# Side-chain replacements in an antibody Fv against a BlaI/MecI/CopY regulator

The target was a BlaI/MecI/CopY family transcriptional regulator from Bacillota.

Target sequence: MEYKLGEIEMKFADLIWENEPITSGELAKRCEKALCWKKSTTYTILRRVCDRGLFRNDSGIVTSCVSKMEFLTKRSEQFVEDTFEGSLPRFLTAFTAGKRLSEREVAALKKIIEANSR

Starting Fv, numbered sequentially along each chain: VH: EVQLVQSGAEVKKPGASVKVSCKASGYTSDSVRTHWVRQAPGQGLEWIGGIIPYIDTAKYRQKFQGRVTMTADTSTSTVYMELSSLRSEDTAVYYCARGDTGYYFSYFGYLMAVWGQGTLVTVSS VL: DVQVTQSPSSLSASVGDRVTITCRSSQSASYGKHLSSLSWYLHKPGKAPQLLIYEAFLNGSGVPDRFSGSGSGTDFTLTISSLQPEDFATYYCMQGLKSPPTFGQGTKVEIK

Co-folded model of the target and the binder:
Amino acid sequence: MEYKLGEIEMKFADLIWENEPITSGELAKRCEKALCWKKSTTYTILRRVCDRGLFRNDSGIVTSCVSKMEFLTKRSEQFVEDTFEGSLPRFLTAFTAGKRLSEREVAALKKIIEANSR
Amino acid sequence: EVQLVQSGAEVKKPGASVKVSCKASGYTSDSVRTHWVRQAPGQGLEWIGGIIPYIDTAKYRQKFQGRVTMTADTSTSTVYMELSSLRSEDTAVYYCARGDTGYYFSYFGYLMAVWGQGTLVTVSS
Amino acid sequence: DVQVTQSPSSLSASVGDRVTITCRSSQSASYGKHLSSLSWYLHKPGKAPQLLIYEAFLNGSGVPDRFSGSGSGTDFTLTISSLQPEDFATYYCMQGLKSPPTFGQGTKVEIK
């Protein structure tokens, strides 16, 4: 499964995560108001995200298959796996190549590393 | 850095309504939930509800459902909480709180990194 | 609703003491291998609450290193390694994984 959504798809997903369980008709009304989408656009995108296994439409009742927290966590893991062969040192080397880390960021990273070393 | 400034103290009679404002200044995102939390005298902290302005979606604790409405004005970076049918037990300090975009984990549920100064609401005969 | 219980409800301590407060959630606050939506707040009368610890173990901005958090699943701990005069306050944990987010009842830390 690909844990990846474009920017517009993320906003659509947020409407589901915040309002689930929600009917597809009510979702379309909320998408019209919040995203300025036609009903047809909502149903097309809904079908797409359901086909990807992220959401489910059970006879017009839309629910998520993964929580937003799980989605964002898995997306981060998958990105490192796909782009850096699962190597956290390679990822961090690339991420920090042109960027200074703040004292807060350094302190947080140290704690995260220590937590994972046990 | 984000600061939250709330409207001033209110004195209300039972059965009235109160509307408290929470204005964000500094760099902020409409995708981050703004929460309302209260503390009655001698009691702990109690979450009332929260709103994500960008998707115009509010959630409320069940005990307040039907008496509370949260709205947002994104043009002024202001969130409002209105509590109706006030009772003496609604006397409390009401806080707004939100995540900070500097915390990646602000997208995970209900982190309350930044708090307003509080608004005392007194309900008395 | 997820019930969150802190222990102790109050304690008396002296400046320099090591203080430990525990937090038990009736449902797991963990959502990943090392990820827990559990936070700690400090609250003094007449002031706004202040974030101390997020994600169970990460210090909030400007929070001194004498504050530390640990735990996973349903059991979490806040430790103050050497209590300072400004640390006498009420401490709250909060689970934020399941809606509604719920606070513990609070732990009042008083001067001995």
């Amino acid at each position: 499964m690909e844990y990846k959504l474009g920017e517009i798809e993320m906003k659509f997903a947020d409407l589901i995560w915040e309002n689930e369980p929600i009917t597809s008709g009510e979702l379309a009304k909320r998408c019209e108001k919040a995203l300025c989408w036609k009903k047809s656009t909502t149903y097309t995108i809904l079908r797409r995200v359901c086909d990807r296994g992220l959401f489910r439409n059970d006879s017009g009742i839309v629910t998520s298959c993964v929580s937003k927290m799980e989605f964002l966590t898995k997306r981060s893991e998958q990105f490192v796996e796909d782009t850096f062969e699962g190597s956290l040192p390679r990822f961090l080397t690339a991420f920090t190549a042109g960027k200074r880390l703040s004292e807060r960021e350094v302190a947080a990273l140290k704690k995260i590393i220590e937590a994972n070393s046990r | 850095e984000v600061q939250l400034v709330q409207s001033g103290a209110e004195v209300k009679k039972p059965g009235a309504s109160v509307k408290v404002s929470c204005k964000a200044s500094g760099y902020t995102s409409d995708s981050v939930r703004t929460h309302w939390v209260r503390q009655a005298p001698g009691q702990g902290l109690e979450w009332i509800g929260g709103i994500i302005p960008y998707i115009d979606t509010a959630k409320y604790r069940q005990k307040f459902q039907g008496r509370v409405t949260m709205t947002a004005d994104t043009s002024t970076s202001t969130v409002y909480m209105e509590l109706s049918s006030l009772r003496s037990e609604d006397t409390a300090v009401y806080y707004c709180a939100r995540g900070d975009t500097g915390y990646y984990f602000s997208y995970f549920g209900y982190l309350m990194a930044v708090w307003g100064q509080g608004t005392l609401v007194t309900v008395s005969s | 609703d997820v019930q969150v219980t802190q222990s102790p409800s109050s304690l008396s301590a002296s400046v320099g003491d090591r203080v430990t407060i525990t937090c038990r959630s009736s449902q797991s606050a963990s959502y990943g291998k090392h990820l827990s939506s559990l936070s700690w707040y400090l609250h003094k009368p007449g002031k706004a609450p202040q974030l101390l610890i997020y994600e169970a173990f990460l210090n909030g901005s400007g929070v001194p290193d004498r504050f530390s958090g640990s735990g996973s699943g349903t059991d979490f701990t806040l430790t103050i390694s050497s209590l300072q005069p400004e640390d006498f306050a009420t401490y709250y944990c909060m689970q934020g994984l399941k809606s509604p987010p719920t606070f513990g009842q609070g732990t009042k830390v008083e001067i001995k």

All structures and outcomes here were computed rather than measured, and real binding may differ.

## 1. Light-chain Tyr31→Phe

Here light-chain Tyr31→Phe raised predicted binding. In CDR-L1, the tyrosine had rested against target Met69, whereas phenylalanine lay against both Met69 and Glu70. Removing the hydroxyl probably suited the ring to a spot lined by methionine and the carbon stem of glutamate. The mutant became the template, the best design so far and the basis for further replacements.

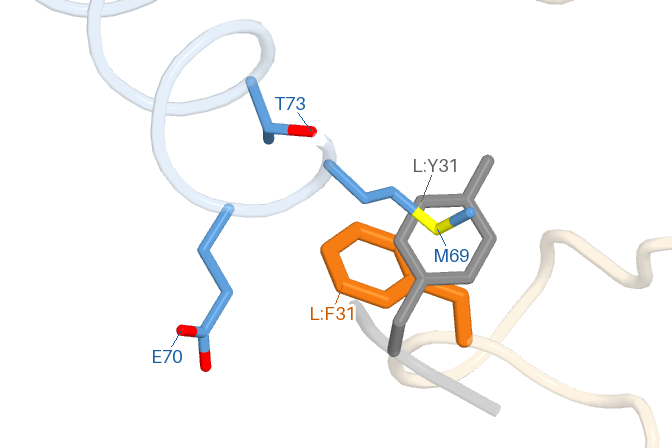
Light-chain Tyr31→Phe, with the old side chain gray, the new one orange, and target Met69, Glu70 and Thr73 blue. The close-ups each come from a single predicted structure, whose polar contacts are dashed; the text follows the consensus of the predictions, so the two can differ.

## 2. Heavy-chain Arg33→Tyr/light-chain His34→Tyr

The binding prediction for heavy-chain Arg33→Tyr/light-chain His34→Tyr was a loss. In CDR-H1, arginine's salt bridge to target Glu18 gave way to a hydrogen bond and packing. In CDR-L1, histidine had touched target Ala115 and Asn116 and hydrogen-bonded to the Ala115 backbone; tyrosine kept only the Asn116 contact. Either change could have been costly.

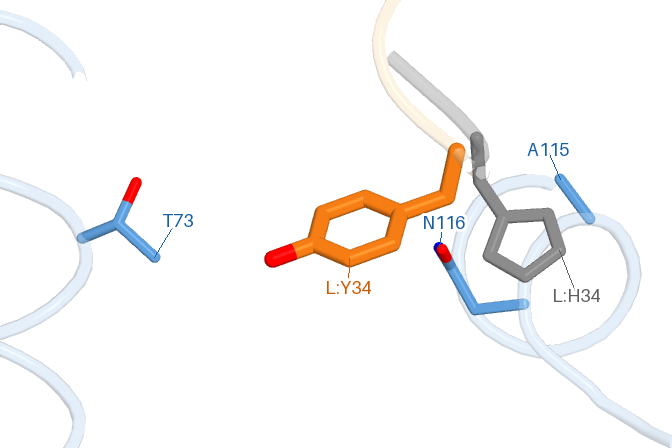
Light-chain His34→Tyr beside target Thr73, Ala115 and Asn116.

## 3. Light-chain Phe31→Asn/Ser37→Arg

Carrying light-chain Phe31→Asn/Ser37→Arg, the Fv was predicted to bind far worse than the template. Phenylalanine had covered target Met69 and Glu70, while serine had only grazed Met69. The mutant could not be placed reliably, so its contacts were unknown, although an amide and a bulky cation seemed poor neighbours for methionine.

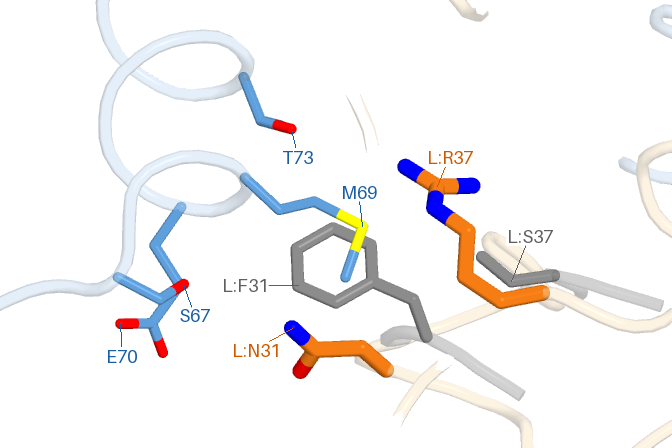
Light-chain Phe31→Asn/Ser37→Arg with target Ser67, Met69, Glu70 and Thr73.

## 4. Heavy-chain Tyr54→Lys/Thr57→Leu

Following heavy-chain Tyr54→Lys/Thr57→Leu, the modelled complex showed severely impaired binding. In the template's CDR-H2, tyrosine lay against target Lys11 and Asp14 and hydrogen-bonded to the latter, while threonine touched target Glu18. No dependable arrangement emerged for the mutant. Repulsion between the new lysine and target Lys11 was plausible, but could not be separated from the effect of leucine.

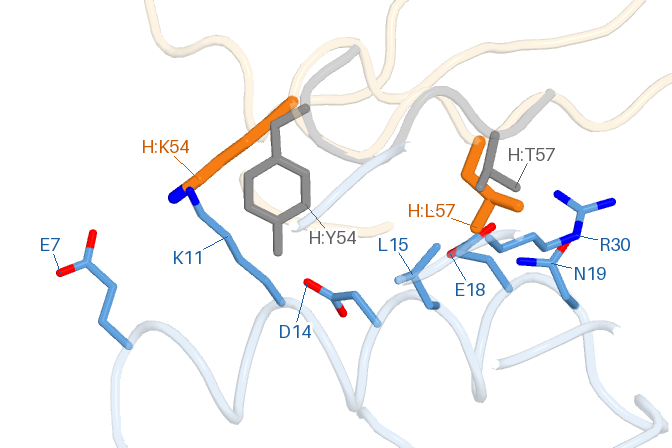
Heavy-chain Tyr54→Lys/Thr57→Leu, superposed on the template's pose, near target Lys11, Asp14, Glu18 and Asn19.

## 5. Light-chain Asn59→Thr

Once light-chain Asn59→Thr was made, the predicted interaction with the target was undermined. The CDR-L2 asparagine had hydrogen-bonded to target Lys111. Threonine instead made a backbone hydrogen bond to target Arg104, and light-chain His34 gained a hydrogen bond to target Asn116. These apparently did not make up for the lost amide contact.

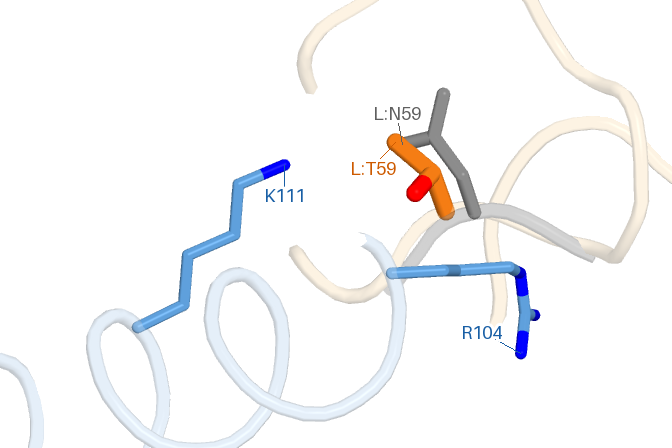
Light-chain Asn59→Thr with target Arg104 and Lys111.

## 6. Heavy-chain Phe108→Tyr/light-chain Gly32→Arg

The heavy-chain Phe108→Tyr/light-chain Gly32→Arg mutant was a stronger predicted binder than the template. In CDR-H3, phenylalanine had contacted target Lys68, Met69 and Leu72, of which tyrosine retained only Lys68. Glycine had made no lasting contact, but arginine reached from CDR-L1 to rest on target Thr73 and form a salt bridge with Glu77, despite the nearby positive charge of Lys74. The ion pair was an appealing explanation, though neither replacement was tested alone. Both entered the template.

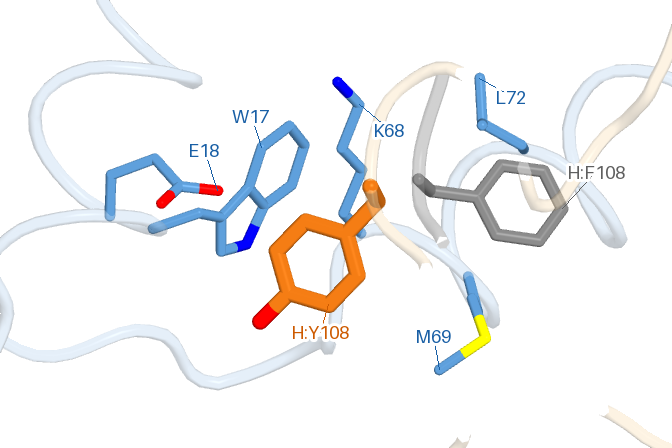
Heavy-chain Phe108→Tyr among target Trp17, Glu18, Lys68, Met69 and Leu72.

## 7. Light-chain Phe31→Asn

Here light-chain Phe31→Asn sharply lowered predicted binding. Asparagine still touched target Met69 but no longer Glu70, and heavy-chain Phe105 and light-chain Leu97 both lost contact with Met69. The ring therefore seemed to support a whole nonpolar cluster around the methionine, which a small polar residue could not sustain.

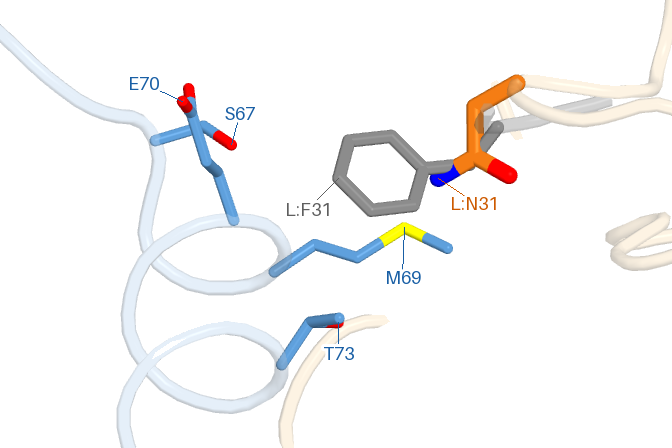
Light-chain Phe31→Asn beside target Ser67, Met69, Glu70 and Thr73.

## 8. Heavy-chain Tyr54→Leu/light-chain Asn59→Asp

For heavy-chain Tyr54→Leu/light-chain Asn59→Asp, the computed result was a loss of binding. Leucine stayed against target Lys11 but gave up tyrosine's packing and hydrogen bond with Asp14. Aspartate exchanged asparagine's hydrogen bond to target Lys111 for a salt bridge and added a backbone hydrogen bond to Arg104, while light-chain His34 bonded to target Asn116. The loss at Asp14 may have outweighed these additions, although aspartate could also have carried a cost.

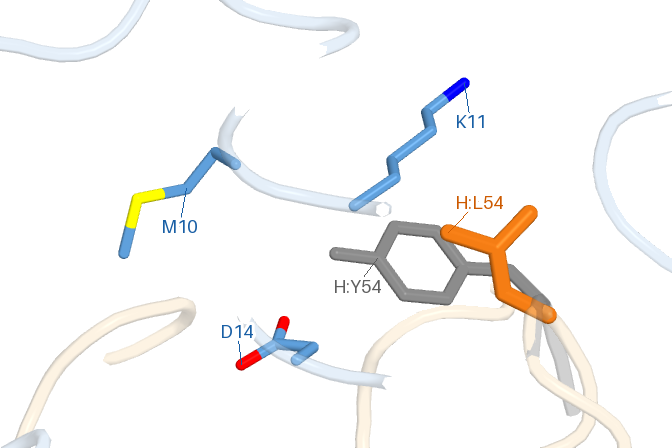
Heavy-chain Tyr54→Leu with target Met10, Lys11 and Asp14.

## 9. Heavy-chain Ile55→Phe/light-chain Phe57→His

Carrying heavy-chain Ile55→Phe/light-chain Phe57→His, the Fv was expected to bind much worse than the template. Isoleucine had nestled among target Asp14, Leu15 and Glu18, and the CDR-L2 phenylalanine had covered target Lys111, Ile112 and Ala115. The mutant's placement was too uncertain to assign contacts. Crowding at the first site and added polarity at the second were both possible causes.

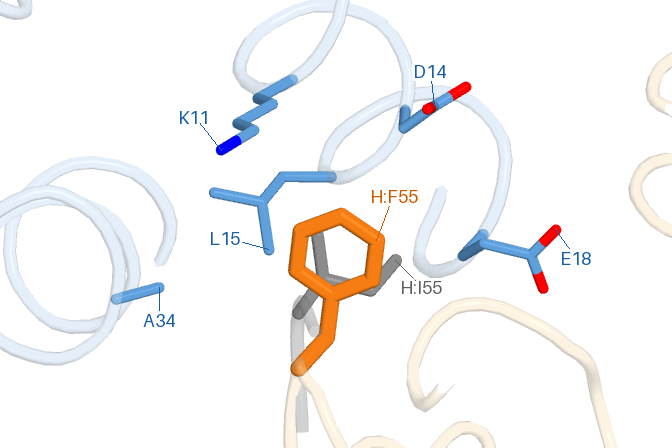
Heavy-chain Ile55→Phe near target Lys11, Asp14, Leu15 and Glu18.

## 10. Heavy-chain Tyr108→Gln/light-chain Phe31→Asp

Following heavy-chain Tyr108→Gln/light-chain Phe31→Asp, the complex showed greatly impaired predicted binding. Tyrosine had leaned on target Lys68 and phenylalanine on Met69 and Glu70; their successors merely brushed Met69. Heavy-chain Phe105 and light-chain Leu97 also left that methionine, although heavy-chain Tyr107 came against it. The pattern suggested another disruption of the nonpolar cluster, with each replacement's share unresolved.

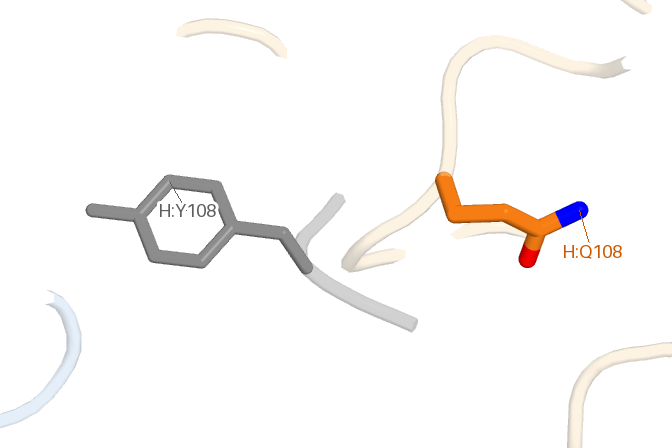
Heavy-chain Tyr108→Gln, with the template superposed on the mutant's pose and no target residue close enough to draw.

## 11. Heavy-chain Arg33→Tyr

Once heavy-chain Arg33→Tyr was made alone, the modelled interaction was weakened. Tyrosine again offered target Glu18 packing and a hydrogen bond in place of a salt bridge. Nearby, heavy-chain Tyr54 and Thr57 lost their packing against target Asp14 and Glu18, respectively. New contacts from heavy-chain Tyr107 to target Leu72 and from light-chain His34 to the target Ala115 backbone did not compensate. Glu18 appeared to prefer a positively charged partner.

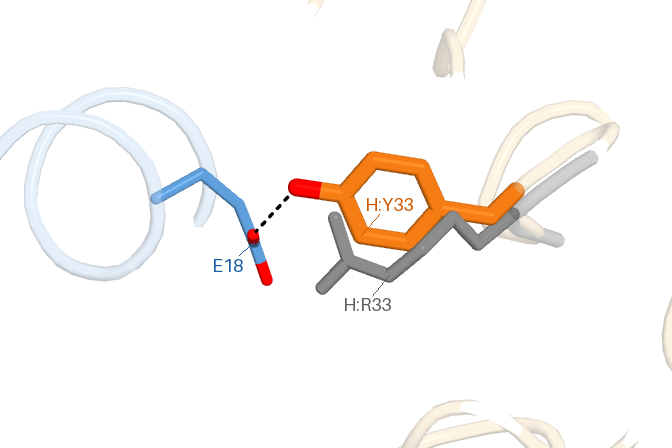
Heavy-chain Arg33→Tyr beside target Glu18.

## 12. Heavy-chain Ile52→Leu/light-chain Phe31→Ile

The heavy-chain Ile52→Leu/light-chain Phe31→Ile mutant was about equal to the template in predicted binding. Leucine preserved the CDR-H2 contact with target Glu18, and the new isoleucine reached target Met69 and Glu70 as phenylalanine had. Heavy-chain Lys59 lost its salt bridge to Glu18, while light-chain His34 gained packing and a hydrogen bond at target Ala115. Unless the replacements offset each other, nonpolar bulk mattered more than aromaticity at light-chain position 31. The template was retained.

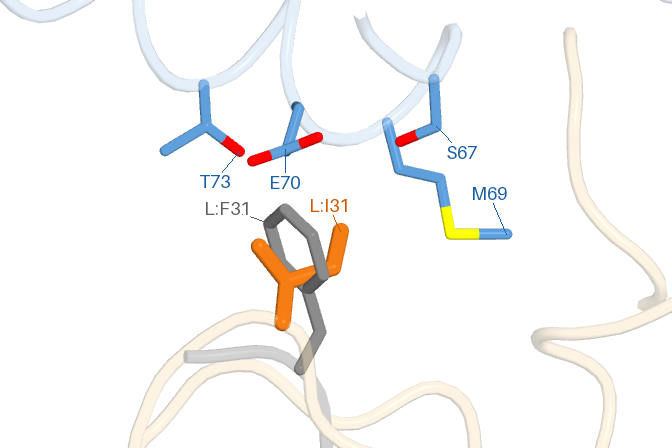
Light-chain Phe31→Ile with target Ser67, Met69, Glu70 and Thr73.

## 13. Light-chain Phe31→Asp/Leu97→Tyr

Here light-chain Phe31→Asp/Leu97→Tyr greatly lowered computed binding. In CDR-L3, tyrosine touched target Met69 as leucine had. Aspartate also met Met69 but lost target Glu70, and heavy-chain Phe105 parted from the methionine. A carboxylate beside both a nonpolar residue and another acid was probably unfavorable, though tyrosine may have contributed.

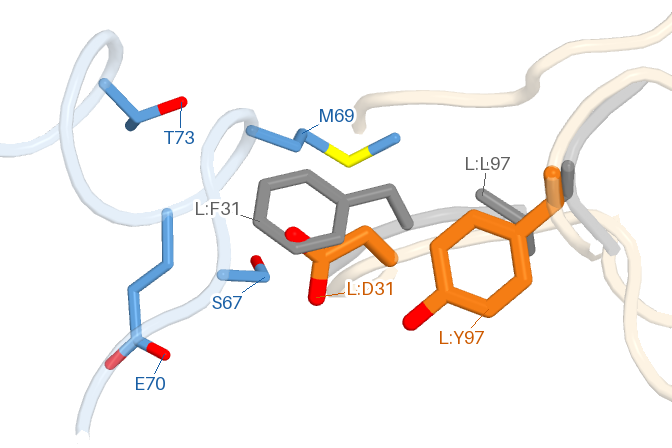
Light-chain Phe31→Asp/Leu97→Tyr with target Ser67, Met69, Glu70 and Thr73.

## 14. Heavy-chain Ile52→His

The binding prediction for heavy-chain Ile52→His was a loss. Both side chains rested against target Glu18. Heavy-chain Tyr54 lost its packing with target Asp14, whereas light-chain His34 gained contacts with target Ala115. These shifts gave no clear explanation; the flat, polar ring may have fitted CDR-H2 less well than isoleucine or leucine.

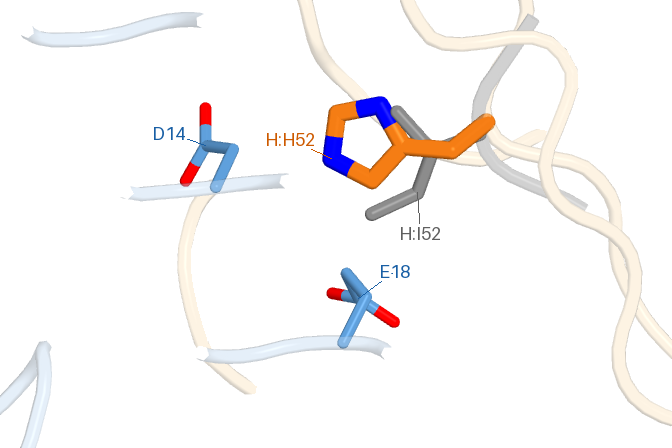
Heavy-chain Ile52→His near target Asp14 and Glu18.

## 15. Light-chain Phe31→Pro

Carrying light-chain Phe31→Pro, the Fv was predicted to bind worse than the template. Where phenylalanine had spanned target Met69 and Glu70, proline scarcely reached Met69, and light-chain Leu97 lost its contact there too. Proline was probably too short, though its nonpolar character may explain why it cost less than asparagine.

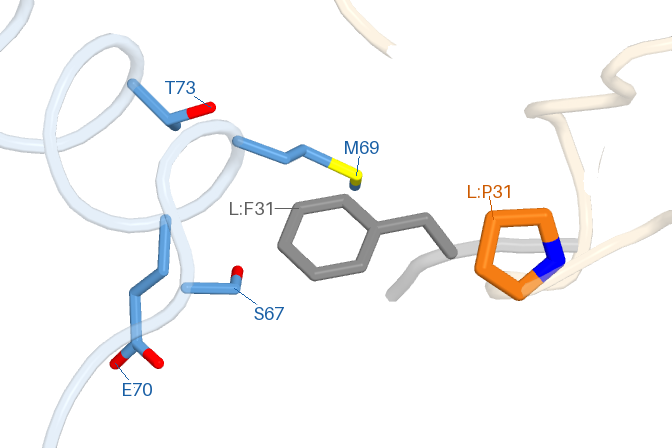
Light-chain Phe31→Pro beside target Ser67, Met69, Glu70 and Thr73.

## 16. Heavy-chain Tyr107→Pro/light-chain Ser37→Leu

Following heavy-chain Tyr107→Pro/light-chain Ser37→Leu, the modelled complex showed improved binding. The CDR-H3 tyrosine had only skimmed target Lys68, and proline made no persistent contact. Leucine settled against target Met69, where serine had lacked a steady partner. Meanwhile, heavy-chain Phe105 and Tyr54 lost packing with target Met69 and Asp14, respectively. The gain could have come from leucine's nonpolar contact, a stiffer CDR-H3, or both. The pair joined the template.

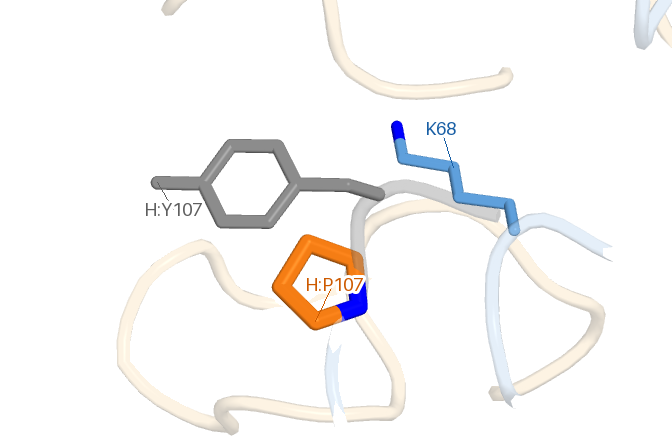
Heavy-chain Tyr107→Pro with target Lys68.

## 17. Heavy-chain Tyr104→Gly

Once heavy-chain Tyr104→Gly was made, the predicted interaction was strengthened. Neither residue consistently touched the target, so direct contacts did not explain the result. Neighbouring heavy-chain Phe105 regained target Met69, suggesting that glycine gave CDR-H3 room or flexibility to settle. The replacement was kept.

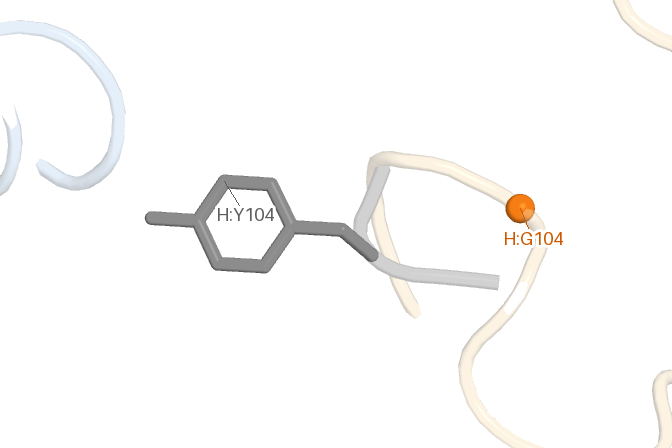
Heavy-chain Tyr104→Gly, with the template superposed on the mutant's pose and no target residue close enough to draw.

## The resulting design and the target's preferences

Mutant 17 ranked highest, with a confidently modelled interface and far better predicted binding than the starting Fv. It carried heavy-chain Tyr104→Gly/Tyr107→Pro/Phe108→Tyr and light-chain Tyr31→Phe/Gly32→Arg/Ser37→Leu. In its model, heavy-chain Pro107 now lay against target Lys68 and Leu72, and light-chain Arg32 paired with both target Glu70 and Glu77.

Final Fv: VH: EVQLVQSGAEVKKPGASVKVSCKASGYTSDSVRTHWVRQAPGQGLEWIGGIIPYIDTAKYRQKFQGRVTMTADTSTSTVYMELSSLRSEDTAVYYCARGDTGYGFSPYGYLMAVWGQGTLVTVSS VL: DVQVTQSPSSLSASVGDRVTITCRSSQSASFRKHLSLLSWYLHKPGKAPQLLIYEAFLNGSGVPDRFSGSGSGTDFTLTISSLQPEDFATYYCMQGLKSPPTFGQGTKVEIK

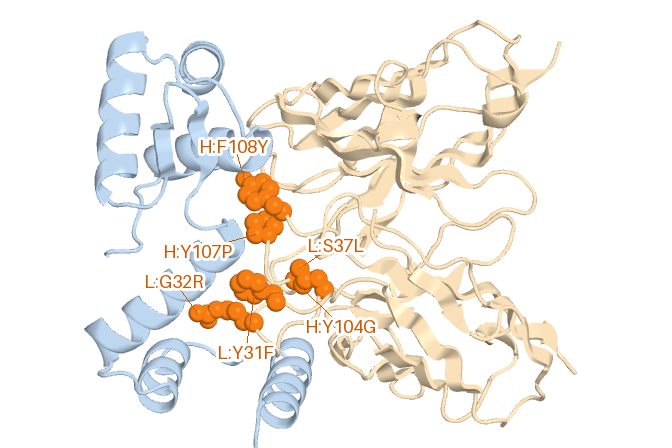
The whole final complex, with the target pale blue, the Fv pale orange, and side chains that differ from the start as orange spheres.

Around target Met69, the predictions favored a nonpolar cluster: phenylalanine, or perhaps isoleucine, at light-chain position 31, alongside light-chain Leu37 and Leu97 and heavy-chain Phe105. At its edge, light-chain Arg32 matched the target's glutamates, although it and Leu37 were each tested only in a pair. Glycine was preferred to tyrosine at heavy-chain position 104.

Around target Glu18, they favored a positive charge at heavy-chain position 33 and an aliphatic residue at 52, with heavy-chain Tyr54 and Ile55 retained against target Lys11 to Leu15. Near target Lys111, the best design kept light-chain Phe57 and Leu58 for packing and Asn59 for hydrogen bonding.

The predictions argued most clearly against small polar or acidic residues at light-chain position 31, and less strongly against proline there. They also disfavored threonine at light-chain position 59, histidine at heavy-chain position 52, and trading the salt bridge of heavy-chain Arg33 for a tyrosine hydrogen bond.